# Reshaping a minibinder for a metal-sensitive transcriptional repressor

The starting design is a 63-residue minibinder that lays two helices against a helical target, a metal-sensitive transcriptional repressor from Gammaproteobacteria.

Target sequence: MTTDWDKKRKGLISRLRRVEGQLRGIQKMMEEEQDCERVAQQLSAARKALDKTFFETMACAMQQELAKADGEDPAMQSSAKRDEQIQHITALLTKYG

Starting binder: SAPTPSQRELGRLLRKKDARFRRNIAFTRASGDGSGNPEEDEAEDAEILSTFAYLYRVFVDPQ

The binder's first helix rests Leu10, Leu13 and Leu14 on a patch formed by target Ile86, Thr90 and Leu93, while its Lys17, Arg20 and Phe21 gather around target Phe55. On the second helix, Glu44, Asp45 and Glu47 pair with positive target side chains. Farther along, binder Phe52, Tyr54, Leu55 and Phe59 cover a hydrophobic stretch around target Met62 and Leu66.

All structures and binding outcomes here are computed, not measured. Each variant is built on the best design so far, and its substitutions carry forward only if it improves on that design.

## Phenylalanine 59 to leucine

What does changing phenylalanine 59 to leucine do to the strength of the complex?

Prediction: It strengthens the complex, and Leu59 is kept.

Near the end of the second helix, phenylalanine touches target Leu66, Arg82, Gln85, Ile86 and Ile89. Leucine retains only Leu66 and Ile86, so the smaller side chain may simply fit more comfortably.

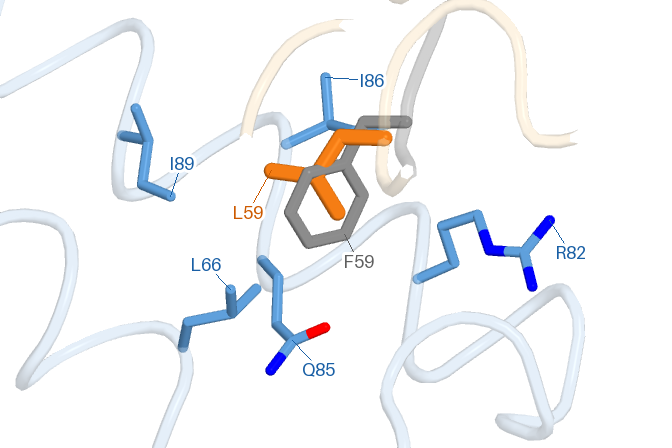
Phenylalanine 59 (gray) to leucine (orange), with target residues including Leu66 and Ile86 in blue. Each close-up shows one of several predicted models, with close polar atoms joined by dashes; the text counts only contacts that most of the models share.

## Leucine 55 to phenylalanine

True or false: changing leucine 55 to phenylalanine costs the binder some binding.

Prediction: False; binding is retained at about the same level.

The ring keeps leucine's contacts with target Met62 and Leu66 and adds Ile89. Meanwhile, binder Leu59 loses target Leu66, which may offset the gain.

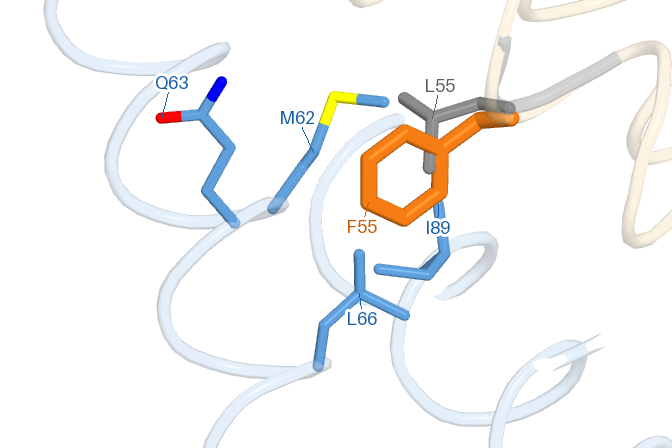
Leucine 55 to phenylalanine, beside target Met62, Leu66 and Ile89.

## Aspartate 45 to leucine

True or false: changing aspartate 45 to leucine boosts affinity.

Prediction: False; affinity falls sharply.

Binder Asp45 forms a salt bridge with target Lys52. With leucine there, the binder has no reliably modelled position on the target. A hydrophobic side chain cannot balance the lysine's charge, suggesting that this pairing helps anchor the second helix.

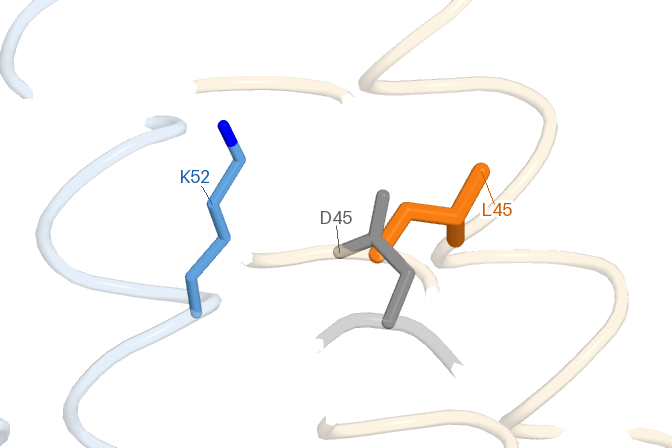
Aspartate 45 to leucine, beside target Lys52.

## Proline 62 to lysine

Is changing proline 62 to lysine tolerated without loss of affinity?

Prediction: No, affinity drops.

In the binder's tail, Pro62 only grazes target Arg82, and lysine finds no lasting partner. These contacts explain little, though lysine might loosen the tail or bring unwelcome positive charge near the arginine.

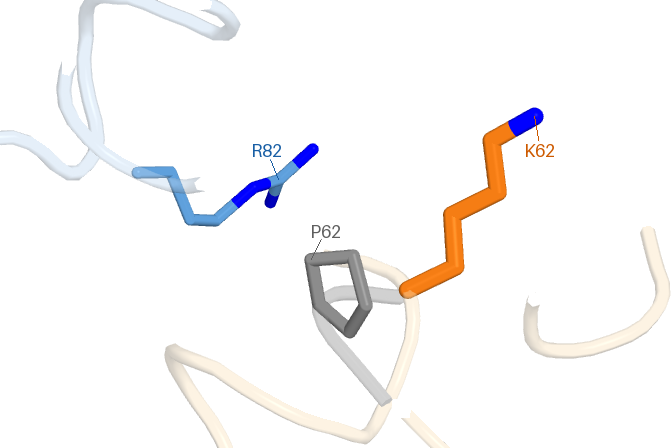
Proline 62 to lysine, near target Arg82.

## Leucine 13 to proline and leucine 55 to aspartate

How does changing leucine 13 to proline and leucine 55 to aspartate alter recognition of the target?

Prediction: Recognition becomes far worse.

Binder Leu13 normally meets target Thr90 and Leu93, while Leu55 meets target Met62 and Leu66. The variant has no convincing bound arrangement. Proline can disrupt a helix and aspartate is costly to bury, so either or both could be responsible.

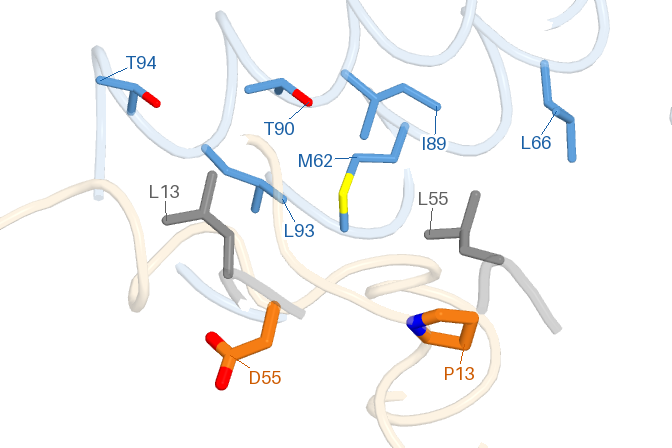
Leucine 13 to proline and leucine 55 to aspartate, overlaid on the earlier design's pose beside target Met62, Leu66, Thr90 and Leu93.

## Aspartate 33 to tyrosine

Does the aspartate 33 to tyrosine variant outperform the best design so far?

Prediction: No, the two are on par.

In the loop between the binder's helices, Asp33 rests against target Ala45. Tyrosine preserves that contact and adds a hydrogen bond to target Gln42. Such a bond may bring little if it merely replaces one with water.

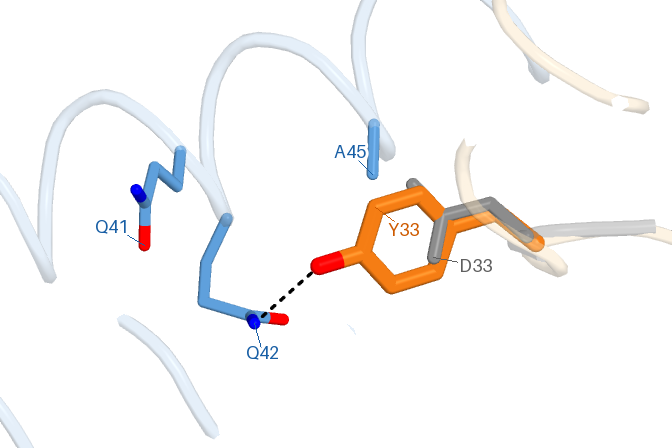
Aspartate 33 to tyrosine, with target Gln41, Gln42 and Ala45.

## Leucine 55 to threonine

What does changing leucine 55 to threonine do to the strength of the complex?

Prediction: The complex gets stronger, and Thr55 joins Leu59 in the binder.

Threonine keeps target Met62 and trades Leu66 for Ile89. Binder Leu10, Thr51 and Leu59 also gain contacts with target Ile89, Met62 and Gln85, respectively. Phenylalanine reaches Ile89 too, without benefit, so the advantage may come from a smaller side chain letting its neighbours settle.

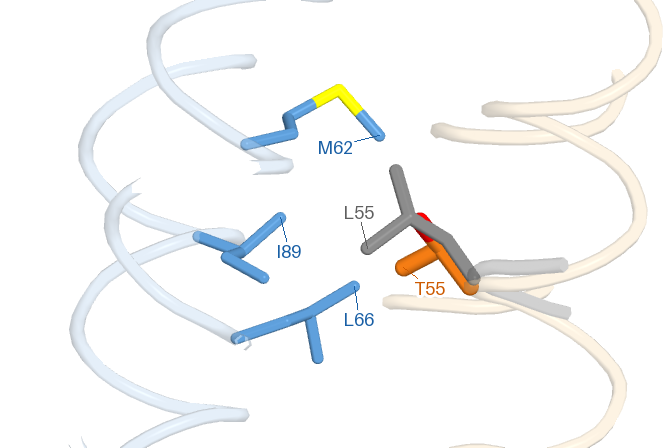
Leucine 55 to threonine, with target Met62, Leu66 and Ile89.

## Aspartate 41 to glutamate and threonine 51 to isoleucine

True or false: changing aspartate 41 to glutamate and threonine 51 to isoleucine sacrifices some binding.

Prediction: False; binding holds steady.

On the second helix, position 41 goes from skimming target Lys52 to hydrogen bonding with it through the binder's backbone. Ile51 retains target Ala59 and Gln63 but loses threonine's Met62 contact and hydrogen bond to Gln63. The effects may cancel, or both may be small.

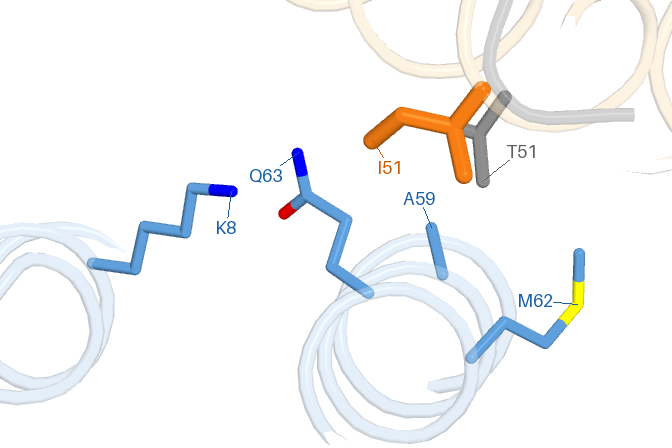
Threonine 51 to isoleucine, with target Ala59, Met62 and Gln63.

## Glutamate 47 to serine

True or false: changing glutamate 47 to serine raises affinity.

Prediction: False; affinity stays level.

Binder Glu47 forms a salt bridge with target Lys8 but also lies near the target's negative Asp4. Serine only brushes target Lys8 and Gln63. Removing an attraction and a repulsion together plausibly leaves the balance unchanged.

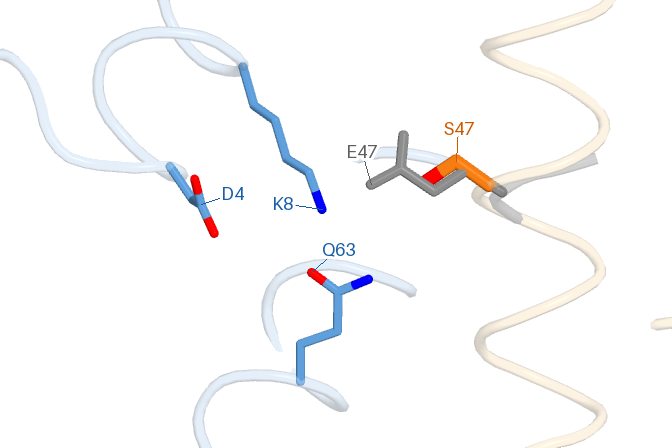
Glutamate 47 to serine, near target Asp4, Lys8 and Gln63.

## Lysine 17 to arginine

Can the binder change lysine 17 to arginine without losing affinity?

Prediction: Yes, affinity is essentially unchanged.

Lysine lies against target Phe55, Leu93 and Gly97, hydrogen bonding to the Gly97 backbone. Arginine keeps only Leu93 and bonds to that backbone instead, apparently an even trade.

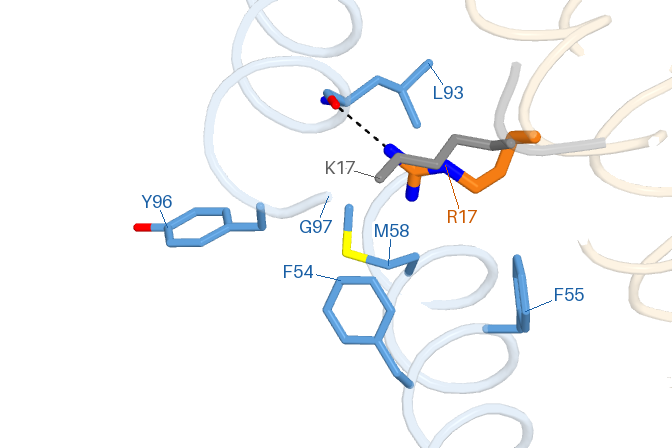
Lysine 17 to arginine, with target Phe55, Leu93 and Gly97.

## Aspartate 33 to tyrosine, with Thr55 in place

With binder Thr55 now present, does changing aspartate 33 to tyrosine beat the best design so far?

Prediction: No, performance is again comparable.

Aspartate now makes only glancing contact with target Gln22 and Ala45. Tyrosine leans on Ala45 and hydrogen bonds to target Gln42, but these closer contacts seem to add little.

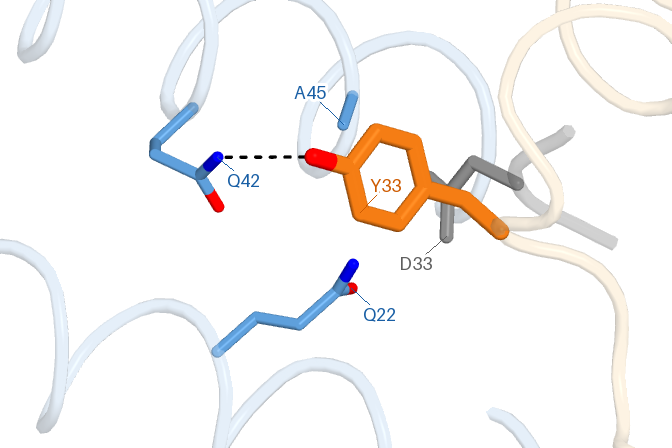
Aspartate 33 to tyrosine, with target Gln22, Gln42 and Ala45.

## Aspartate 33 to glutamate

What does changing aspartate 33 to glutamate do to the strength of the complex?

Prediction: Nothing notable.

Glutamate carries the same charge on a longer arm and settles against target Ala45, which aspartate only grazes. This loop position appears tolerant of different shapes.

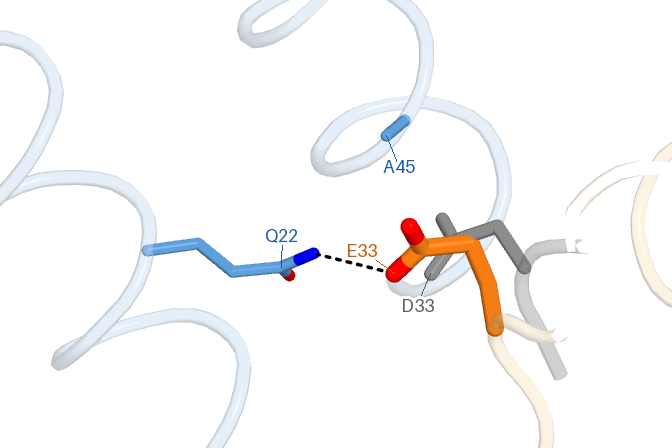
Aspartate 33 to glutamate, near target Gln22 and Ala45.

## Arginine 20 to histidine

True or false: changing arginine 20 to histidine weakens binding.

Prediction: False; binding stays about the same.

Histidine preserves contact with target Phe55 but gives up arginine's salt bridge to target Asp51 and hydrogen bond to the Gly97 backbone. This bridge seems dispensable, unlike the one made by binder Asp45.

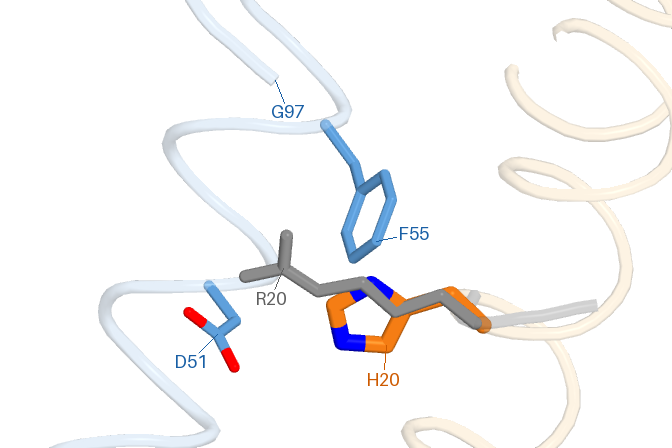
Arginine 20 to histidine, with target Asp51, Phe55 and Gly97.

## Lysine 17 to methionine and glutamate 47 to isoleucine

True or false: changing lysine 17 to methionine and glutamate 47 to isoleucine increases affinity.

Prediction: True, affinity goes up, and both substitutions carry forward.

Methionine gives up lysine's contacts with target Leu93 and Gly97 and lies against target Phe54 and Phe55, rings that suit a flexible, nonpolar side chain. Isoleucine sheds both the attraction to target Lys8 and the repulsion from Asp4, hardly reaching the target. Elsewhere, binder Leu14 gains target Met62, while binder Arg20 loses its salt bridge. Neither substitution is tested alone, so the credit cannot be assigned.

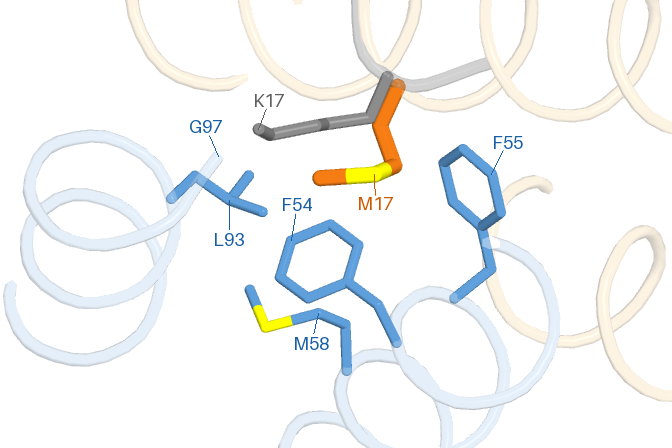
Lysine 17 to methionine, with target Phe54, Phe55, Leu93 and Gly97.

## Phenylalanine 27 to glutamate

Is changing phenylalanine 27 to glutamate tolerated without loss of affinity?

Prediction: Yes, and affinity even improves, so Glu27 is kept.

Both side chains lie against target Lys48 from the first helix. With glutamate present, that lysine also gains a hydrogen bond from binder Ser31 and a salt bridge with binder Asp33. Replacing the ring probably gives its positive charge a more welcoming, polar setting.

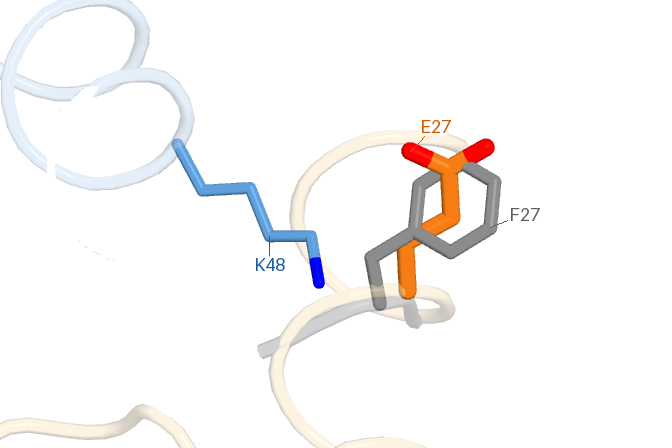
Phenylalanine 27 to glutamate, beside target Lys48.

## Tyrosine 54 to isoleucine

How does changing tyrosine 54 to isoleucine affect recognition of the target?

Prediction: Recognition is much the same.

Tyrosine rests on target Leu66, which the shorter isoleucine scarcely reaches. Binder Val58, a helical turn away, picks up contact with that leucine and may compensate.

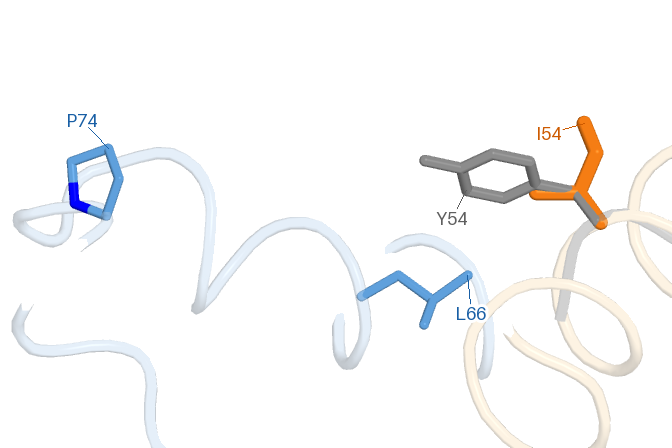
Tyrosine 54 to isoleucine, near target Leu66 and Pro74.

## Threonine 51 to valine

Does the threonine 51 to valine variant bind better than the best design so far?

Prediction: No, it performs about equally.

Valine has a similar shape and keeps the contacts with target Ala59 and Gln63, but lacks the hydroxyl that bonds to Gln63. As the earlier isoleucine variant also suggests, that hydrogen bond appears optional.

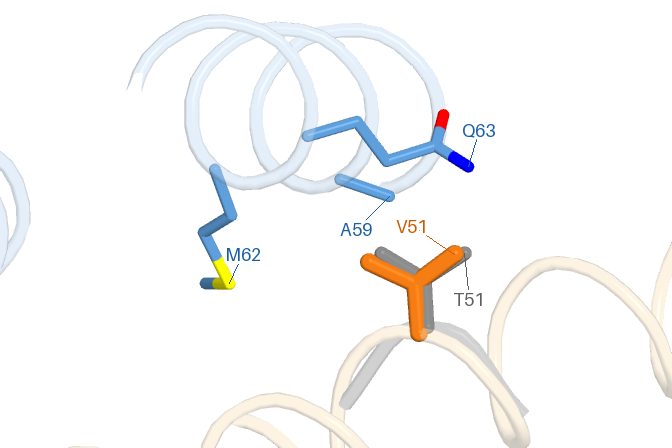
Threonine 51 to valine, with target Ala59, Met62 and Gln63.

## Glutamate 44 to aspartate

What does changing glutamate 44 to aspartate do to the strength of the complex?

Prediction: It makes no notable difference.

Binder Glu44 forms salt bridges with target Arg15 and Lys52, whereas the shorter aspartate reaches only Arg15. Binder Asp45 still pairs with the lysine, which may cushion the loss.

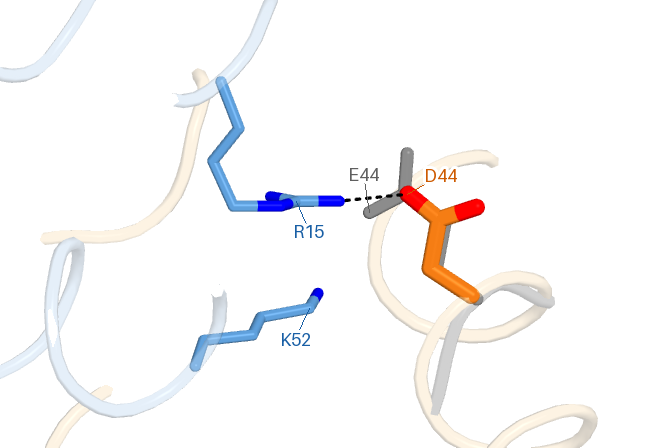
Glutamate 44 to aspartate, with target Arg15 and Lys52.

## What this target wants from a binder

The best design overall combines lysine 17 to methionine, phenylalanine 27 to glutamate, glutamate 47 to isoleucine, leucine 55 to threonine and phenylalanine 59 to leucine. Its interface is confidently modelled, and its predicted binding is far better than the starting design's.

Final binder: SAPTPSQRELGRLLRKMDARFRRNIAETRASGDGSGNPEEDEAEDAIILSTFAYTYRVLVDPQ

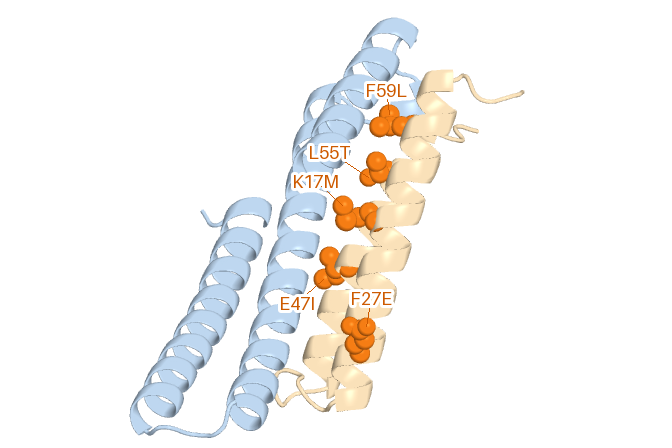
The final complex, with the target in pale blue, the binder in pale orange and the substituted side chains as orange spheres.

The predictions favor a largely nonpolar core. Binder Leu10, Leu13 and Leu14 cover the target's surface from Ile86 to Leu93, Met17 and Phe21 meet target Phe55, and binder Phe52 meets target Ala59 and Met62. At binder positions 55 and 59, the smaller threonine and leucine do better than the bulkier residues tried.

Around that core, they favor acidic and polar partners for the target's positive charges: binder Glu44 and Asp45 facing target Arg15 and Lys52, and binder Glu27, Ser31 and Asp33 around target Lys48. Binder positions 20, 33, 47, 51 and 54 accept the alternatives tried, although position 33 is only varied before its salt bridge forms.

The changes to avoid, on these predictions, are leucine in place of binder Asp45, lysine in place of Pro62, and the combination of a helix proline at 13 with a charge in the hydrophobic patch at 55.